The target is a cation transporter dimerization domain-containing protein from Lactiplantibacillus.

Target sequence: MQLINYSDPKVEKNYINTIQQIDGVNQVNAIDVQYSGSLVALSLVIAVSPRMTVAASFQLSERIEQVMRNQYGIIDTKVMFMPQT

Starting antibody Fv, numbered sequentially along each chain: VH: DVQLQESGPSLVKPSQTLSLTCSVTGDSSSIFDYSWIRKFPGNRLEYMGFVDGDGNTDYNPSLKSRISITRDTSKNQYYLDLNSVTTEDTATYYCANGDLKYWGQGTLVTVSA VL: DIVLTQSPATLSVTPGNSVSLSCRASQSINSNLHWYQQKSHESPRLLIKYASQSLSGIPSRFSGSGSGTDFTLSINSVETEDFGMYFCQQSESEPYTFGGGTKLEIK

Modelled complex:
């Protein structure tokens, strides 16, 4: 069975706006929303300060996952970080 | 949310060292960067430098020979030392987080004989 | 150092009208430009980050635009609490630098 990637632009914009309010997030450079039945999986590319430590980036990923779980019920959020350019 | 508060002397004599403390409270992490910024009379703002979560620093080149920024992770405090001050160092001094989103209230330091 | 030139130095406006504040960089800073408000006896308040990103708790009448060297802060329908100083700040290269500010005042 092949997963089909859909996203409503309004839904993605809401997720992006929420994530960009989180301390340490500079920009959301990419967002991918995957649906499997009622489950939502979120993949993100997040620009952060080039000065951010690995420890800080791990804490930031946990914070993003927590926010998306609490506000949208999304339990599967994957975050990749890149330096702000 | 993060709250920052500067403390230290308001009057420093020329040639002495200006020393300030930034105390951080709230849900902050001691592993994030913290910065010092100053505002001169006449509304000119100058970024002074930062200390990151690993204790690494980077300073404005205009201050590099005179400035030291350090941290005490157990106290969640950050320190500014500016050596050999002159009257031109009279300013309001702010600490802020690395994104410059959260700022302390500022402390006016006057350098006068 | 990257120089940020803000104009005008002073902008007089009647409440209810809209204004635009300019920040010009001496070299390209991409979208690494941030806007602050500072009222008398207060610390700076971040209004807009990365040229155009809104922030929670900032009224929607504030918006930012631009990239490269030319940036604009727009205030739609100015309110009396908006009067004060406005600064731009770049984070493209160290040392970070600030513009000289625009004073927004009652006409």
């Amino acid at each position: 069975m092949q997963l089909i990637n859909y996203s409503d632009p309004k839904v993605e914009k809401n997720y992006i706006n929420t994530i960009q309010q989180i301390d340490g997030v500079n920009q959301v450079n990419a967002i991918d929303v995957q649906y499997s039945g009622s489950l939502v999986a979120l993949s993100l590319v997040i620009a952060v300060s080039p000065r951010m430590t690995v420890a800080a980036s791990f804490q930031l990923s946990e914070r993003i996952e927590q926010v998306m779980r609490n506000q949208y019920g999304i339990i599967d959020t994957k975050v990749m970080f890149m330096p702000q350019t | 949310d993060v709250q920052l508060q500067e403390s230290g002397p308001s009057l420093v004599k020329p040639s002495q060292t200006l020393s300030l403390t930034c105390s951080v409270t709230g849900d902050s992490s001691s592993i994030f960067d913290y910065s010092w910024i100053r505002k001169f009379p006449g509304n000119r703002l100058e970024y002074m430098g930062f200390v990151d979560g690993d204790g690494n620093t980077d300073y404005n080149p205009s201050l590099k020979s005179r400035i030291s920024i350090t941290r005490d992770t157990s106290k969640n405090q950050y320190y500014l030392d500016l050596n050999s001050v002159t009257t031109e160092d009279t300013a309001t001094y702010y600490c802020a987080n690395g994104d410059l989103k959260y700022w302390g209230q500022g402390t006016l330091v006057t350098v006068s004989a | 150092d990257i120089v940020l030139t803000q104009s005008p130095a002073t902008l007089s406006v009647t409440p209810g009208n809209s204004v635009s504040l300019s920040c010009r960089a001496s070299q390209s800073i991409n979208s690494n430009l941030h806007w602050y408000q500072q009222k008398s006896h207060e610390s700076p308040r971040l209004l807009i980050k990365y040229a155009s990103q809104s922030l929670s708790g900032i009224p929607s009448r504030f918006s930012g635009s631009g990239s490269g060297t030319d940036f604009t802060l727009s205030i739609n329908s100015v309110e009396t609490e908006d009067f004060g100083m406005y600064f731009c700040q770049q984070s493209e290269s160290e040392p970070y630098t600030f513009g000289g500010g625009t004073k927004l005042e009652i006409k």

Every structure and binding outcome described here is computed, not measured.

## Variant 1

What happens when VH D33P, VL K49H, VL Y50Q and VL Y96D come together? VH D33 forms a salt bridge with target R51, which VL Y96 hydrogen-bonds. VL K49 bonds to the backbone of target Q20 and V25, and VL Y50 contacts target N26 and Q84.

The variant scores far below the start, which remains the working design. It has no reliable pose, though disturbing two partners of target R51 is a plausible cause.

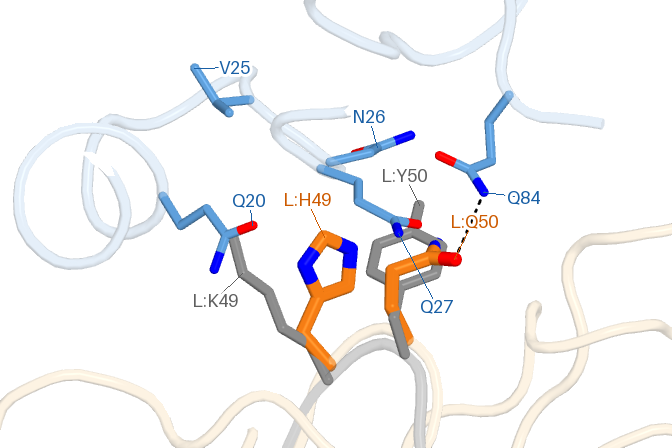
VL Y50Q and K49H near target Q20, V25, N26 and Q84, with old side chains gray, new ones orange and target residues blue. In every panel, a dashed line is a polar contact in that particular model; the text goes by what most predictions agree on, which may be fewer bonds.

## Variant 2

How does VH I31K fare, replacing an isoleucine that rests against target A56 and Q59?

It is predicted to be strongly deleterious. The pose is uncertain, but a charge probably suits this helical patch poorly.

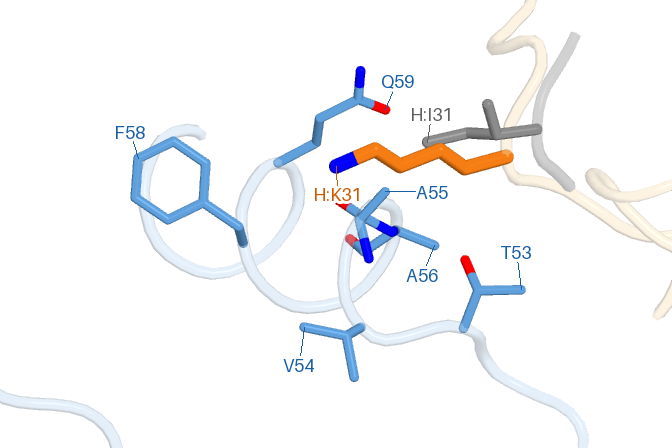
VH I31K, overlaid on the working design's pose, near target A56 and Q59.

## Variant 3

What does VH D52N do, where the aspartate only grazes target R51?

It brings a predicted gain and enters the working design. The asparagine bonds to the backbone of target R51, probably because its amide can donate a hydrogen bond where aspartate cannot. VH D54 also gains contact with target T53, and VL Q53 bonds to target Q20.

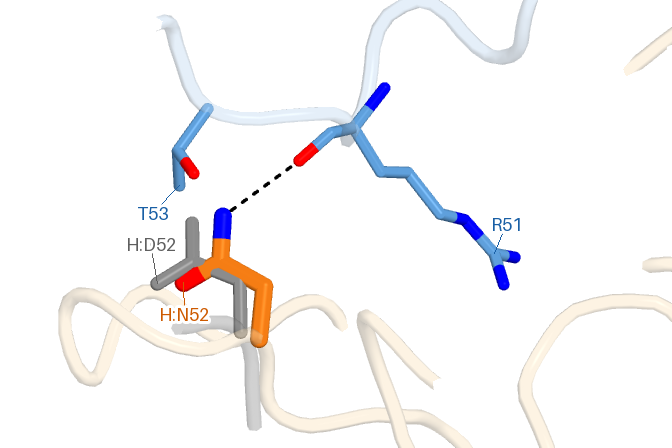
VH D52N beside target R51 and T53.

## Variant 4

What about VH S29I and F32I with VL L55M and Y96V? VH S29 hydrogen-bonds target R63, VH F32 lies against target M52 and A56, VL L55 brushes target Q21, and VL Y96 holds target R51.

The predicted loss is large. VH I29 meets target Q59 instead, VH I32 keeps only target M52, and VL M55 changes little. Target R51 loses its bonds to VL Y96 and VH Y47, and target D23 its bond to VH S30, which together may explain the drop.

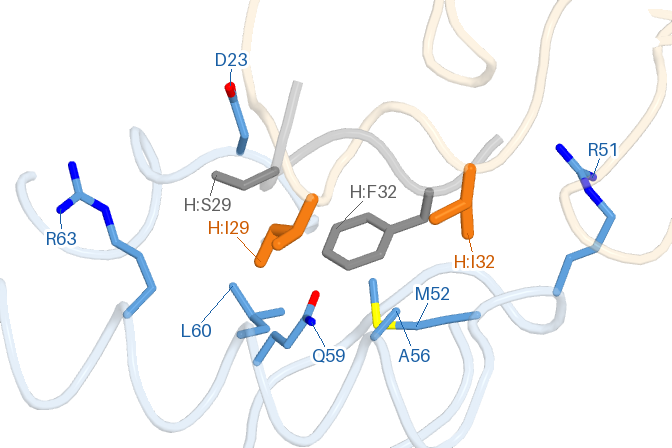
VH F32I and S29I near target M52, A56, Q59 and R63.

## Variant 5

How do VH Y34W, F50W and D54E combine with VL S31N? VH F50 touches target R51 and VH D54 touches target T53, while the other two lack steady contacts.

The variant outperforms the working design in silico, and all four edits are kept. VH W50 and E54 retain those partners, and VL N31 bonds to target Q27, although VL Q53 loses its bond to target Q20. The new bond or the broader ring against arginine could be responsible.

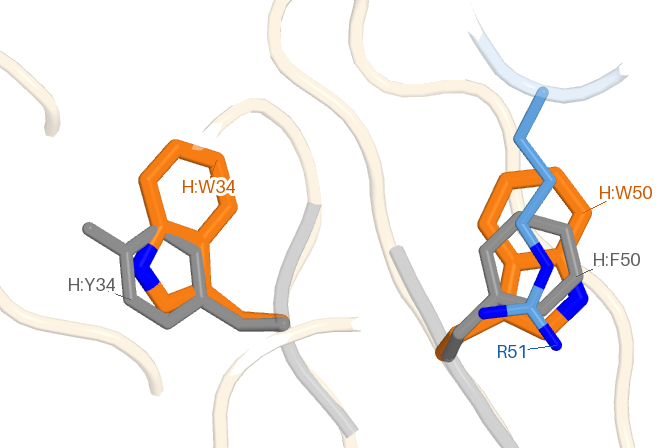
VH F50W and Y34W with target R51.

## Variant 6

What follows from pairing VH W50F, against target R51, with VL N30D, at the fringe of target T85?

The pair scores below the working design. Both contacts persist, and VH S29 gains a bond to target R63, so the contacts offer no clear explanation. Perhaps the smaller ring covers the arginine less well.

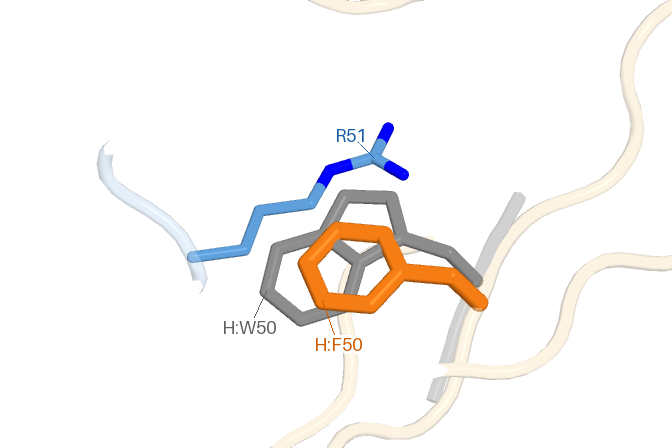
VH W50F beside target R51.

## Variant 7

What if VH F32Y and W50F accompany VL A51T and E94D? VH F32 touches target M52 and A56, VH W50 and VL E94 engage target R51, and VL A51 has no steady partner.

This set is predicted to be deleterious. VH Y32 trades target A56 for S49. VH F50 and VL D94 still reach target R51, but VH N52 loses its backbone bond there, a possible cost that no single edit can be blamed for.

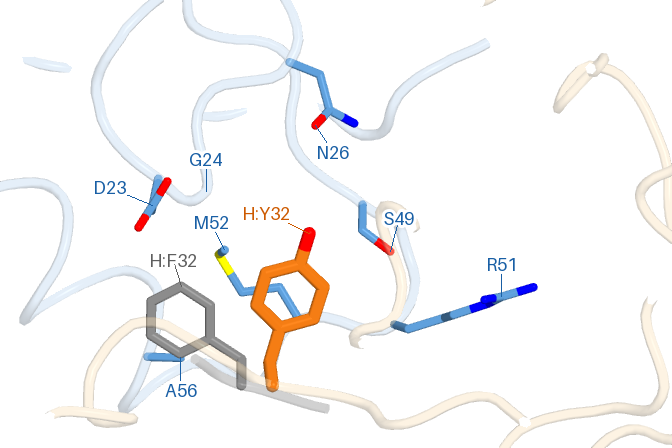
VH F32Y near target S49, M52 and A56.

## Variant 8

Does VH E54D matter, shortening a side chain that leans on target T53?

It is predicted to be neutral, and the working design keeps glutamate. Aspartate makes the same contact, suggesting that the extra length contributed little to variant 5.

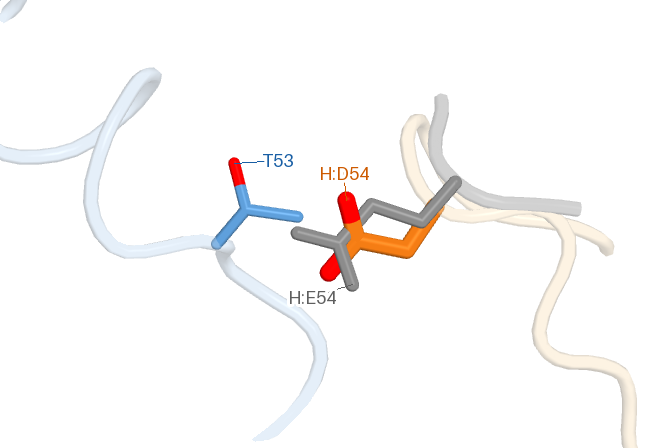
VH E54D beside target T53.

## Variant 9

What comes of VH F32Q, replacing the ring that sits on target M52 and A56?

The variant underperforms in silico. Glutamine keeps only target A56, and its polar tip is probably a poorer match for methionine than a nonpolar ring.

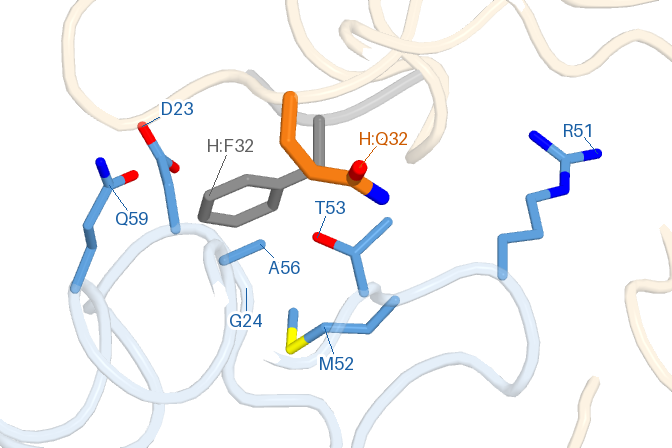
VH F32Q near target G24, M52 and A56.

## Variant 10

How does VH W50F, at target R51, fare alongside VH L100P, at a position without steady target contact?

The result is a large predicted loss. VH F50 still touches target R51, but VH Y47 and N52 lose their bonds to it, as does VH S30 to target D23. Proline may distort CDR-H3 and shift its neighbours.

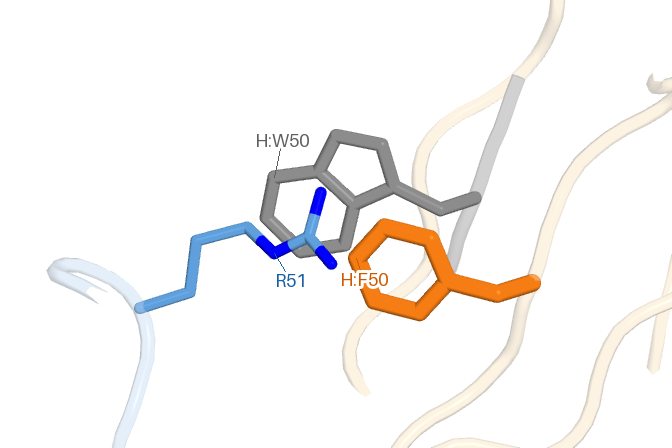
VH W50F with target R51.

## Variant 11

What is the effect of VL Y50L with VL E92G? The tyrosine hydrogen-bonds target N26 and lies against both it and target Q84, while the glutamate skims target T85.

The pair is predicted to be beneficial and joins the working design. Leucine keeps the packing without the bond, and glycine makes no steady contact. VL N30 now bonds to the backbone of target T85, and VL N31 to target Q84, so smaller side chains may let CDR-L1 settle closer.

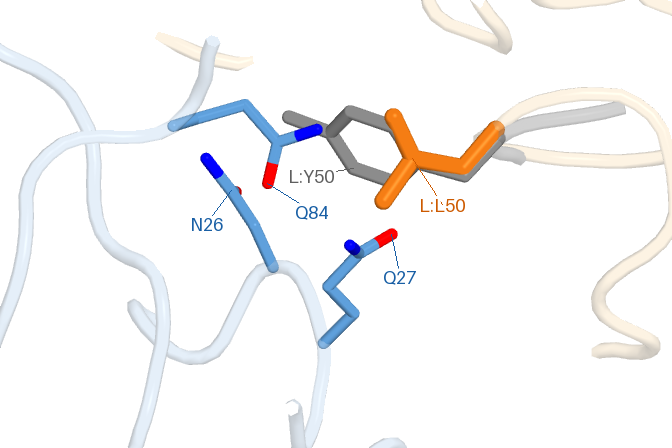
VL Y50L near target N26, Q27 and Q84.

## Variant 12

Where do VH F32N and Y102H with VL N31R and Y96M lead? VH F32 now covers target G24, M52 and A56. Hydrogen bonds link VH Y102 to target D23, VL N31 to target Q27 and Q84, and VL Y96 to target R51.

The variant scores far below the working design. VH H102 holds target D23, but VH N32 keeps only target A56, VL R31 disengages, and VL M96 hardly reaches target R51. These losses apparently outweigh additions such as a salt bridge from VH D27 to target R63.

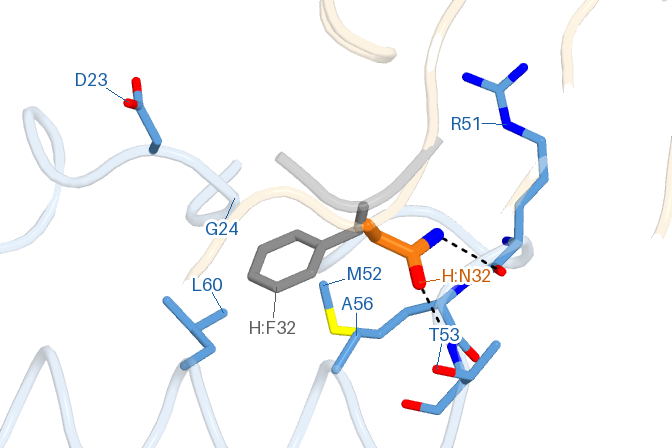
VH F32N near target G24, M52 and A56.

## Variant 13

What do VH S35Y and D99T change, given that the old residues only brush target R51 and G24, respectively?

They underperform heavily in silico. VH T99 has no steady contact. VH Y35 bonds to target R51, but VH Y47 loses its bond there and VL Y96 its packing, while VH S30 releases target D23. The bulky tyrosine may crowd an already filled site.

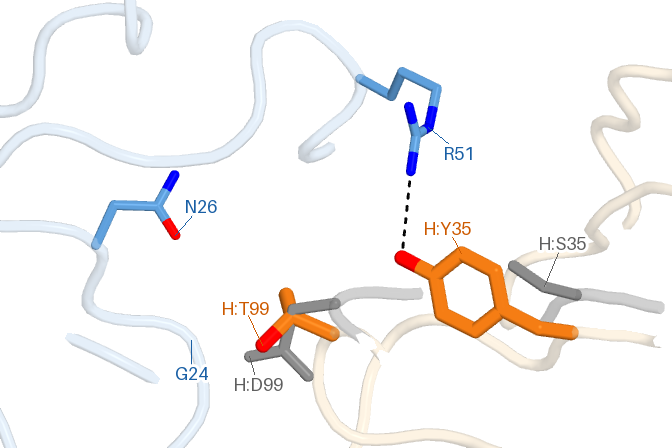
VH D99T and S35Y near target G24, N26 and R51.

## Variant 14

How does VH W50F, over target R51, combine with VL N31K, whose asparagine bonds to target Q27 and Q84?

The outcome is a predicted loss. VH F50 stays on target R51, but the lysine finds no steady partner, and packing on target G24 and Q20 lapses. A short amide probably fits the two glutamines better, though the smaller ring may share the blame.

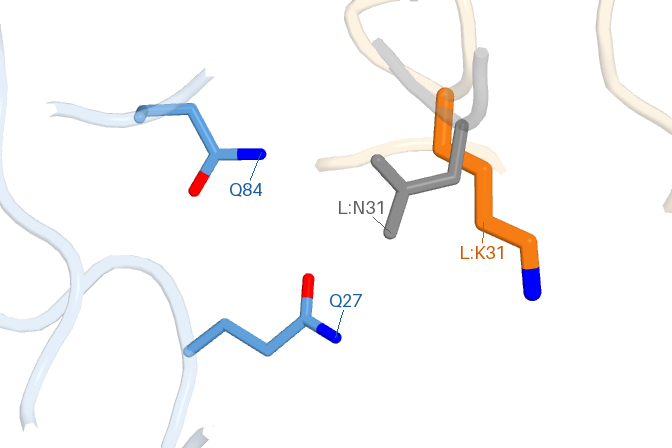
VL N31K near target Q27 and Q84.

## Variant 15

What happens with VL E94P, at a glutamate salt-bridged to target R51?

It scores below the working design. Proline makes no steady contact, so the lost charge pair is the likely cost, perhaps along with a changed loop shape.

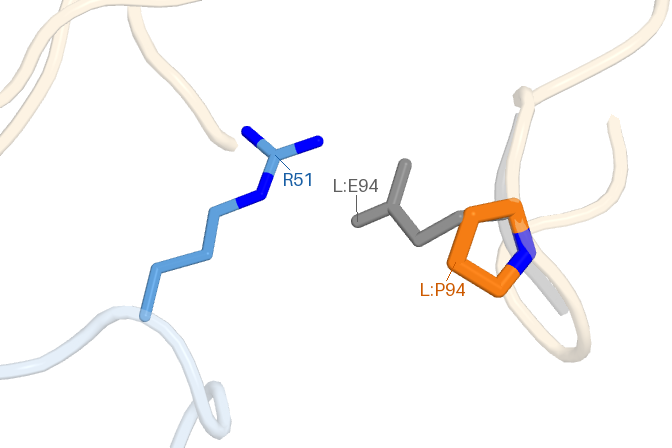
VL E94P beside target R51.

## Variant 16

What results from VH D33G, D99T and Y102F with VL E94R? VH D33 and VL E94 pair with target R51, VH D99 grazes target G24, and VH Y102 bonds to target D23.

The set is predicted to be strongly deleterious, and no dependable pose emerges. Removing both acids and placing a positive charge near target R51 probably undoes that site.

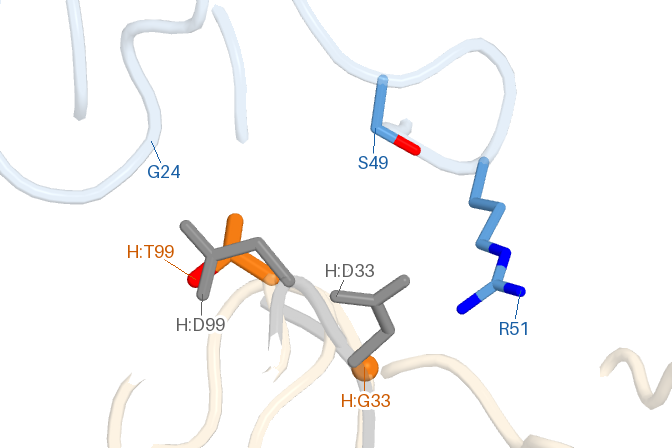
VH D99T and D33G, overlaid on the working design's pose, near target G24, S49 and R51.

## What the predictions favor

Variant 11 is the best overall and scores far above the start. It carries VH Y34W, F50W, D52N and D54E with VL S31N, Y50L and E92G.

Its sequence: VH: DVQLQESGPSLVKPSQTLSLTCSVTGDSSSIFDWSWIRKFPGNRLEYMGWVNGEGNTDYNPSLKSRISITRDTSKNQYYLDLNSVTTEDTATYYCANGDLKYWGQGTLVTVSA VL: DIVLTQSPATLSVTPGNSVSLSCRASQSINNNLHWYQQKSHESPRLLIKLASQSLSGIPSRFSGSGSGTDFTLSINSVETEDFGMYFCQQSGSEPYTFGGGTKLEIK

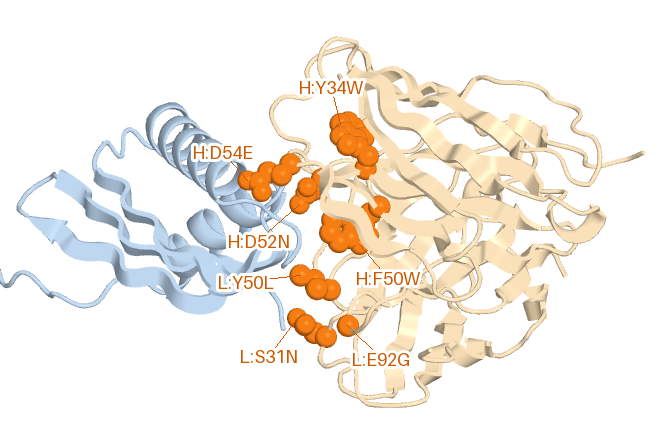
The final complex, with the target pale blue, the binder pale orange and side chains changed from the start as orange spheres.

The predictions favor surrounding target R51 with acids at VH 33 and VL 94, tyrosines at VH 47 and VL 96, and asparagine at VH 52 for its backbone. Tryptophan appears preferable at VH 50, although that position is never edited alone.

They also favor nonpolar residues at VH 31 and 32, with phenylalanine against target M52 and A56, while VH S30, K101 and Y102 hold target D23. Asparagines at VL 30 to 32 bond to target Q27, Q84 and T85, and VL K49 bonds to the target's backbone. Leucine suffices at VL 50, and either acid serves at VH 54.

The clearest things to avoid are lysine at VH 31, glutamine at VH 32 and proline at VL 94. Combined edits also caution against long basic residues at VL 31, proline at VH 100, and crowding or stripping the partners of target R51.